Researcher: The target is a lipoprotein from Gammaproteobacteria: MYKKLVILSLPILLTACAAPKYTANSISKENQGTEITIVRDNATREIFLESMQEWCLDTAHKCTVVSDGTPPKSSELTLTYVSRWSWDFRTFIADAKIKAYKNSEKVGEVEFKAPNSANSNKWGDDNKRIIAMMDLLFGKQSVSEAQSKIKSGEM

The starting nanobody, numbered sequentially along its chain, is: QVQLVESGGGLVQAGDSLRLACAASGITLSTYAVGWFRQAPGKEREYIARIYPDGNGIYYADSVKGRYTISRDNAKNTAYLQMNSLKPEDTANYYCAAQLPPPGNYYPDPPVYWGQGTQVTVSS

Co-folded model of the target and the binder:
Amino acid sequence: MYKKLVILSLPILLTACAAPKYTANSISKENQGTEITIVRDNATREIFLESMQEWCLDTAHKCTVVSDGTPPKSSELTLTYVSRWSWDFRTFIADAKIKAYKNSEKVGEVEFKAPNSANSNKWGDDNKRIIAMMDLLFGKQSVSEAQSKIKSGEM
Amino acid sequence: QVQLVESGGGLVQAGDSLRLACAASGITLSTYAVGWFRQAPGKEREYIARIYPDGNGIYYADSVKGRYTISRDNAKNTAYLQMNSLKPEDTANYYCAAQLPPPGNYYPDPPVYWGQGTQVTVSS
Repeated sequence: MYKKLVILSLPILLTACAAPKYTANSISKENQGTEITIVRDNATREIFLESMQEWCLDTAHKCTVVSDGTPPKSSELTLTYVSRWSWDFRTFIADAKIKAYKNSEKVGEVEFKAPNSANSNKWGDDNKRIIAMMDLLFGKQSVSEAQSKIKSGEM
Repeated sequence: QVQLVESGGGLVQAGDSLRLACAASGITLSTYAVGWFRQAPGKEREYIARIYPDGNGIYYADSVKGRYTISRDNAKNTAYLQMNSLKPEDTANYYCAAQLPPPGNYYPDPPVYWGQGTQVTVSS
């Protein structure tokens, strides 16, 4: 049995023109607090954690980093993250996800994707793009606001 | 040592064509992504075209799309940029660049090797 040759030309054409995109299910206010645990991911570039910690300082959150592999079982709000970079002579965040847990239950999630396409907005400011993920996750800005900043070249 | 040497630049008139070549030594170019960049006086360097080793991921900047064609001849260890319908605003120093694809997103990017550049001047 040979592999099915399926040409998804229309969706491929749409993704080839697509700009980077955020999606978010923000943490509800009753699940937010000033103390956050962040589980380090050793396979993600350090700028990701460093940018999350910068957001913590700028927003008066106490963020405590715990080792990779720590289960998010705490009653304290716990964030996990993973991100991949791609390259096209300049690197860019290809995808990233931050998940929020409280009492082992997922209470929020934010995602960023940038296809390696002809759209030059795939290249941007990693720090600002990661900080925007935290803002979205905590409800401090909307997806439409973050998308406008990508389109304008602000991030 | 790695060297990229561009050739084929010159002075031409608007509407003319030129073919740039990027000859590589010290690397096997067929395993490298090749990019073309240009820099006009007083402007930032512009990324204008790219070809991946597997033939996928051909990219053109909007400013040159439809007029320029990137290609490679692996037997000659050379990449090319065919430039048609040239305009005065295409006047720039043109550079090729080569980069070995990174093994994954967890490693530092490999170095980018740059050519010395070749001047293209398009008179009206």

Every structure and outcome here is a computed prediction, with no measurement of binding behind it.

The first round changes the binder's tyrosine 106 to histidine, in CDR3. What happens?

Modeller: The swap is predicted to be harmful. Tyr106 rests against the target's Ala43, whereas the histidine variant has no reliable placement on the target. The smaller, more polar ring may cover that spot less well. The starting design remains our template, the best so far.

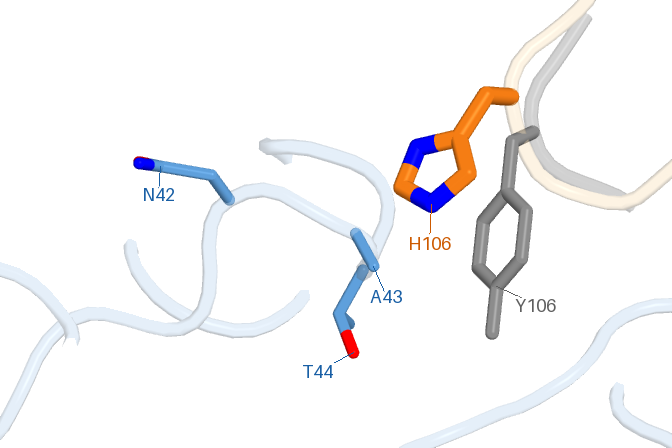
Tyrosine 106 to histidine, overlaid on the earlier pose, with the old side chain gray, the new one orange and target Asn42, Ala43 and Thr44 blue. Dashes in these pictures mark polar contacts in a single prediction; a bond that most other predictions lack is treated as absent in the text.

Researcher: What about proline 102 to arginine, also in CDR3?

Modeller: That is predicted to be harmful, so it is dropped. Pro102 lies against the target's Trp87, and with arginine the binding mode becomes uncertain. A long, charged chain probably substitutes poorly for a compact ring that both packs and restrains the loop.

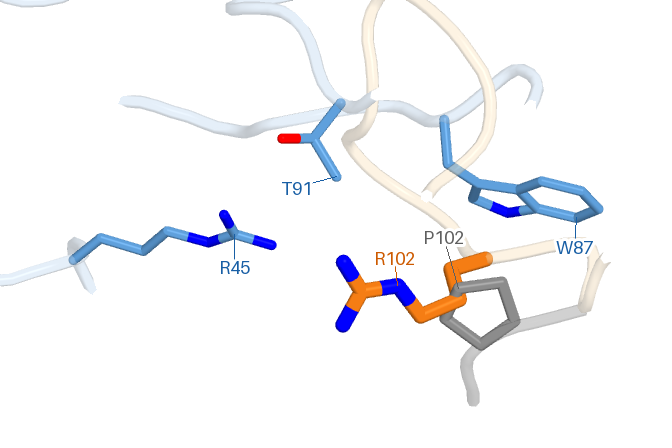
Proline 102 to arginine, overlaid on the earlier pose, near target Arg45, Trp87 and Thr91.

Researcher: In CDR2, how do arginine 50 to leucine and tyrosine 52 to phenylalanine fare together?

Modeller: The prediction is that they are harmful, and neither is kept. Arg50 forms a salt bridge with target Asp88 and packs on target Phe89, while Tyr52 hydrogen-bonds to target Asn116 and the Trp87 backbone. The new side chains cannot supply those polar bonds, and no dependable complex emerges. This round cannot divide the blame.

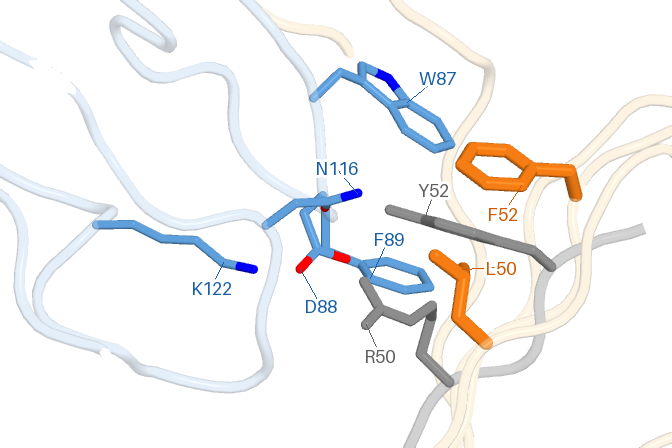
Arginine 50 to leucine and tyrosine 52 to phenylalanine, with target Trp87, Asp88, Phe89, Asn116 and Lys122.

Researcher: And tyrosine 59 to glutamine, in the same loop?

Modeller: This one is predicted to be helpful, and it enters the template. Tyr59 only leans on target Ala118, but Gln59 hydrogen-bonds to that residue's backbone. The binder's Tyr47 now packs on Ala118, and its Arg50 leaves target Phe89 and gains hydrogen bonds to target Asn116. A flexible amide seems to suit this loop's exposed backbone.

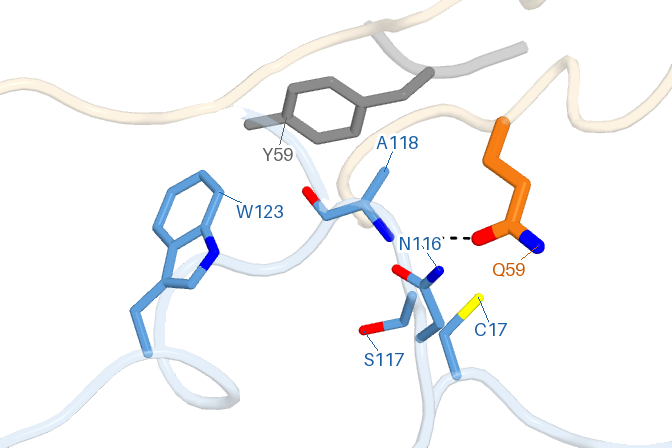
Tyrosine 59 to glutamine, with target Cys17, Asn116, Ser117, Ala118 and Trp123.

Researcher: Suppose we pair glycine 35 to leucine in CDR1 with proline 101 to tyrosine in CDR3.

Modeller: The pair is predicted to be very harmful, and the template stands. Gly35 just grazes target Phe89, and Pro101 packs on target Trp87. The variant cannot be placed with confidence. Both swaps add bulk beside these aromatic rings, but either could be responsible.

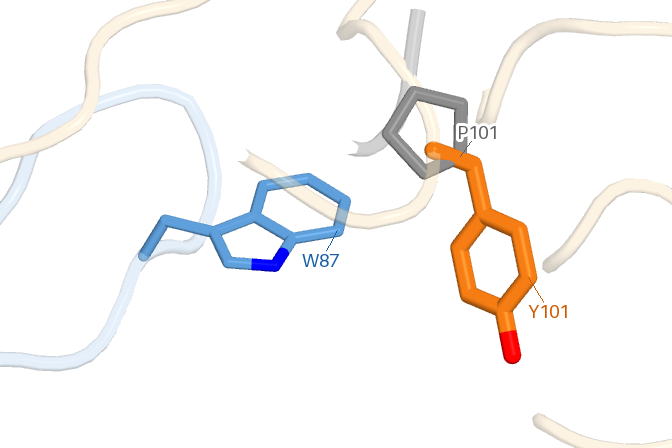
Proline 101 to tyrosine, overlaid on the earlier pose, beside target Trp87.

Researcher: What of valine 34 to isoleucine in CDR1, with proline 101 to alanine?

Modeller: Strongly harmful, by the prediction, so both are discarded. Val34 hardly reaches target Phe89, and alanine removes the proline ring that meets target Trp87. No convincing pose remains, and the contacts don't explain why such modest swaps cost so much.

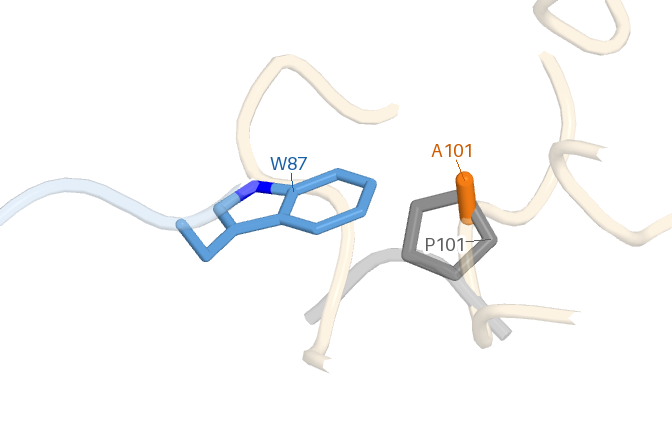
Proline 101 to alanine, overlaid on the earlier pose, beside target Trp87.

Researcher: The next round combines glycine 35 to tyrosine with tyrosine 52 to phenylalanine.

Modeller: Together they are predicted to be harmless, though without a gain the template stays. Tyr35 packs on target Asp88 and Phe89 and hydrogen-bonds to the Phe89 backbone. Phe52 still packs on target Trp87 but lacks the hydrogen bond Tyr52 makes to Asp88 in the template. The binder shifts, so its Ala33, Tyr47 and Ala97 lose Phe89 while its Trp114 reaches it. Gains and losses appear to cancel.

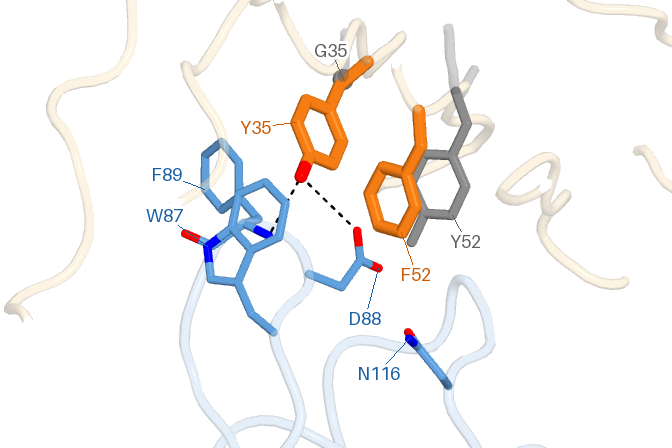
Tyrosine 52 to phenylalanine and glycine 35 to tyrosine, with target Trp87, Asp88, Phe89 and Asn116.

Researcher: How does glycine 35 to arginine do?

Modeller: It is predicted to be severely harmful and is set aside. Glycine's faint contact with target Phe89 gives way to an unresolved binding mode. Since tyrosine can be accommodated, size alone is an unlikely cause. Burying a charge in the greasy pocket around Phe89 is more plausible.

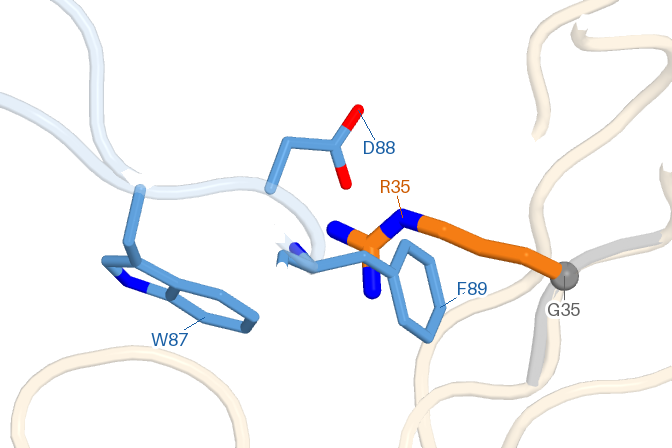
Glycine 35 to arginine, overlaid on the earlier pose, near target Trp87, Asp88 and Phe89.

Researcher: And glycine 35 to tyrosine by itself?

Modeller: The swap is predicted to be harmless, about level with the template, which we keep. Tyr35 again packs on target Phe89 and bonds to its backbone. The pose shifts, bringing the binder's Trp114 onto Phe89 and pulling its Ala33 and Tyr47 off. Matching the earlier pair also suggests that the hydroxyl of binder Tyr52 is dispensable, at least alongside Tyr35.

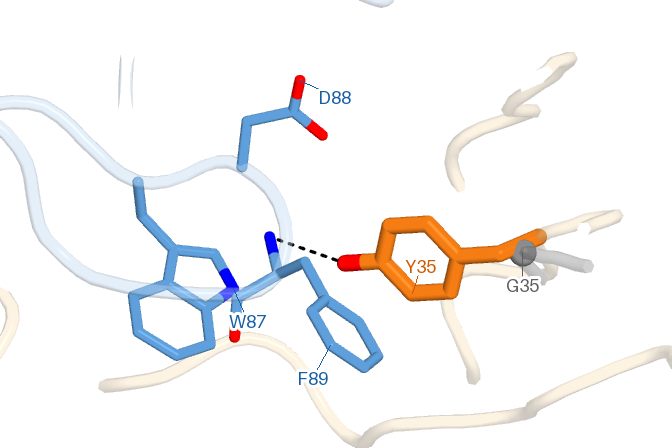
Glycine 35 to tyrosine, with target Trp87, Asp88 and Phe89.

Researcher: Back in CDR3, what does glutamine 99 to tyrosine do?

Modeller: The model predicts a very harmful effect, so glutamine stays. Gln99 packs on target Trp87 and Phe89 and hydrogen-bonds to the Phe89 backbone. Tyrosine leaves no trustworthy pose, perhaps because a rigid ring cannot fit there and preserve that bond.

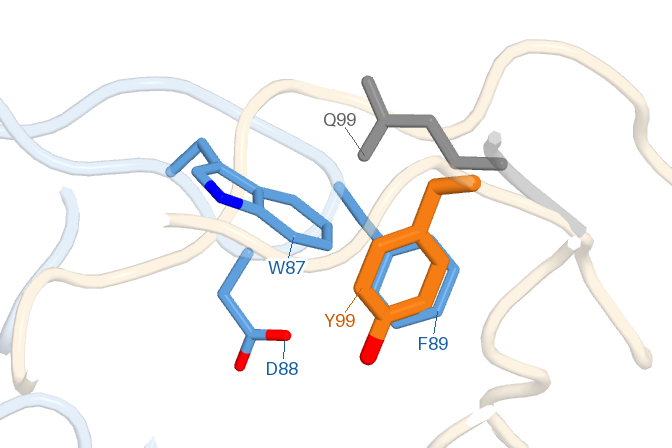
Glutamine 99 to tyrosine, overlaid on the earlier pose, near target Trp87, Asp88 and Phe89.

Researcher: What if we change arginine 50 to asparagine?

Modeller: That is predicted to be highly harmful, and it goes no further. Arg50 pairs with target Asp88 and hydrogen-bonds to both the side chain and backbone of target Asn116. Short, neutral asparagine probably cannot span them, and the complex is no longer well defined.

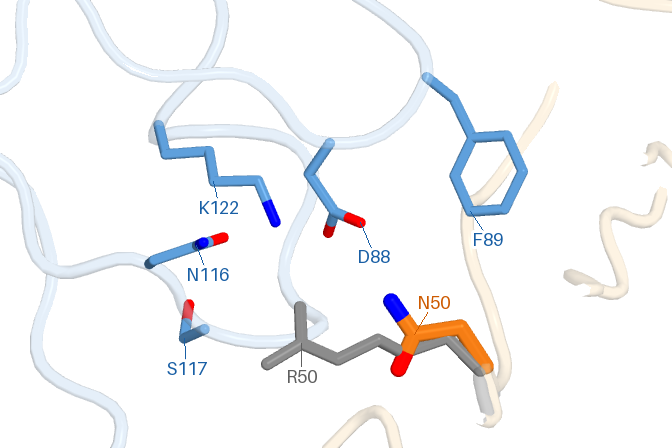
Arginine 50 to asparagine, overlaid on the earlier pose, near target Asp88, Phe89, Asn116, Ser117 and Lys122.

Researcher: And arginine 50 to lysine?

Modeller: Lysine is predicted to be harmful too, though less so, and arginine is retained. Lys50 keeps the bonds to target Asp88 and Asn116 and, like arginine, sits near the positive target Lys122. Elsewhere, binder Gln59 gains a backbone bond to Asn116 and binder Tyr106 loses one to target Ala43. These contacts don't clearly explain the drop, though arginine's broad, flat tip may bridge its partners better.

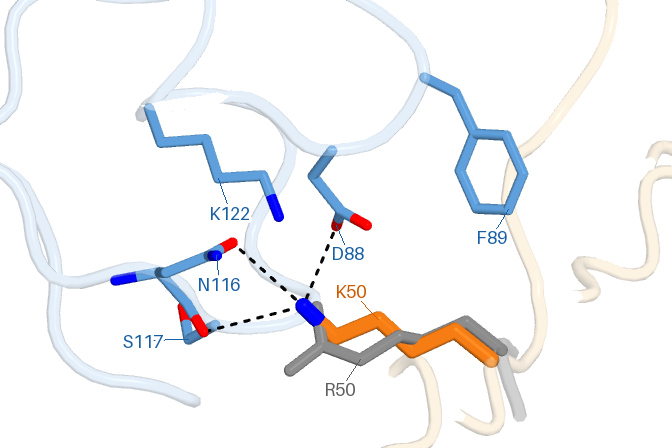
Arginine 50 to lysine, with target Asp88, Phe89, Asn116, Ser117 and Lys122.

Researcher: How about alanine 97 to glutamate with proline 102 to valine, both in CDR3?

Modeller: This combination is predicted to be very harmful and is not adopted. Ala97 packs on target Phe89 and Pro102 on target Trp87, but the variant finds no credible pose. An acid beside Phe89 could be costly, as could losing the proline ring, and the effects cannot be separated.

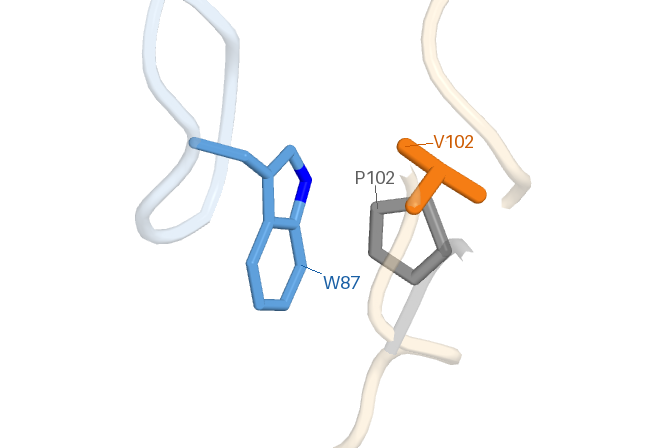
Proline 102 to valine, beside target Trp87.

Researcher: What comes of tyrosine 106 to aspartate?

Modeller: A harmful result is predicted, leaving the template unchanged. Tyr106 hydrogen-bonds to the backbone of target Ala43, while Asp106 only brushes target Ala43 and Arg45, forming no salt bridge. As with histidine, the shorter side chain may lack the reach.

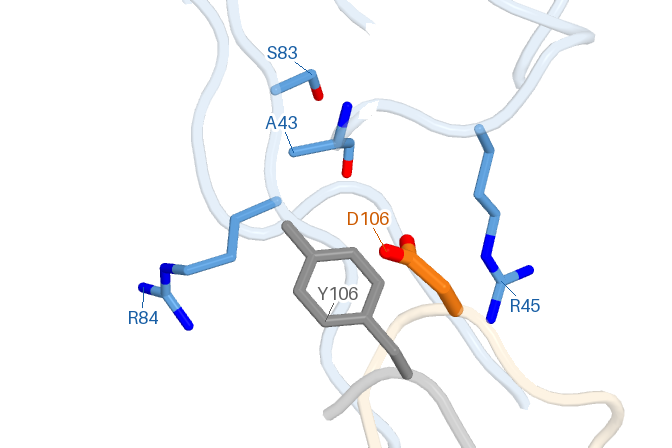
Tyrosine 106 to aspartate, with target Ala43, Arg45, Ser83 and Arg84.

Researcher: Staying in CDR3, take asparagine 105 to aspartate with aspartate 109 to proline.

Modeller: They are predicted to be helpful, and both join the template. Asn105 only skims the target, whereas Asp105 packs on target Arg84, whose charge may suit it. Pro109 gives up aspartate's hydrogen bond to target Thr91 but packs on both Thr91 and Trp87. The backbone of binder Leu100 also bonds to Trp87, while binder Pro101 loses its packing there and Tyr106 its bond to target Ala43. Either swap could be behind the gain.

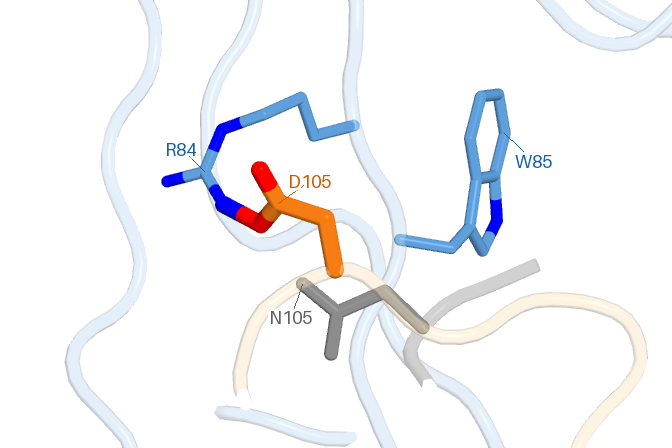
Asparagine 105 to aspartate, with target Arg84 and Trp85.

Researcher: And proline 101 to glycine?

Modeller: It is predicted to be helpful, and we carry it forward. Pro101 now scarcely meets target Trp87, and the same goes for glycine, so direct contact doesn't explain the gain. Binder Ala33 regains target Phe89 and binder Tyr52 bonds to target Asp88, though some other contacts lapse. Glycine may let the loop settle better. Tyrosine and alanine were tried here with other swaps, while Pro101 still packed on Trp87, so they are not direct comparisons.

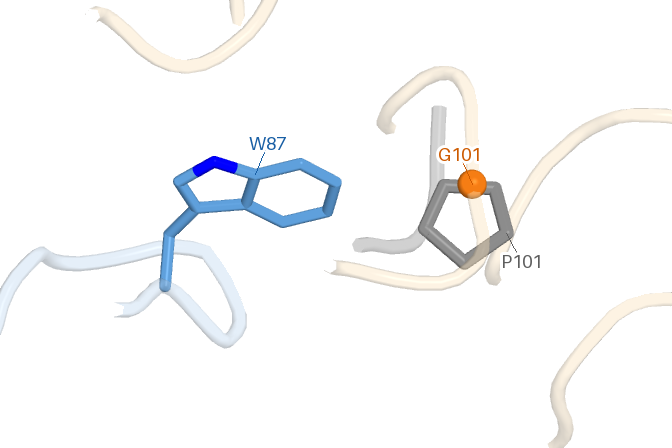
Proline 101 to glycine, beside target Trp87.

Researcher: Which design is best overall?

Modeller: The one carrying Gln59, Gly101, Asp105 and Pro109. It is predicted to be far better than the start, with a confidently modelled interface: QVQLVESGGGLVQAGDSLRLACAASGITLSTYAVGWFRQAPGKEREYIARIYPDGNGIQYADSVKGRYTISRDNAKNTAYLQMNSLKPEDTANYYCAAQLGPPGDYYPPPPVYWGQGTQVTVSS

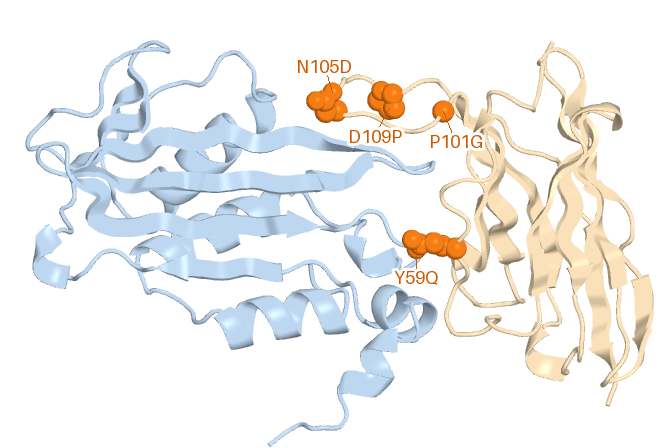
The final complex, with the target pale blue, the binder pale orange and the changed side chains as orange spheres.

Researcher: So what does this target want from a binder?

Modeller: The predictions favor a snug, uncharged surround for the target's Trp87 and Phe89. The binder's Ala33, Phe37, Tyr47, Ala97 and Val112 enclose Phe89, its prolines 103, 109 and 110 lie against Trp87, and its Gln99 meets both rings.

They also favor polar partners for target Asp88 and the loop from Asn116 to Ala118. That means arginine at binder position 50, ahead even of lysine, and glutamine at 59, supported by hydrogen bonds from Tyr47 and Tyr52. In CDR3, glycine at 101 does well once Asp105 and Pro109 are present, and Pro102 and Tyr106 look worth keeping.

The predictions argue against a neutral residue at binder position 50, a bulky ring at 99, shorter polar residues at 106, and charge in the pocket around target Phe89. Tyrosine at binder position 35 is tolerated, but it rearranges the contacts for no predicted gain.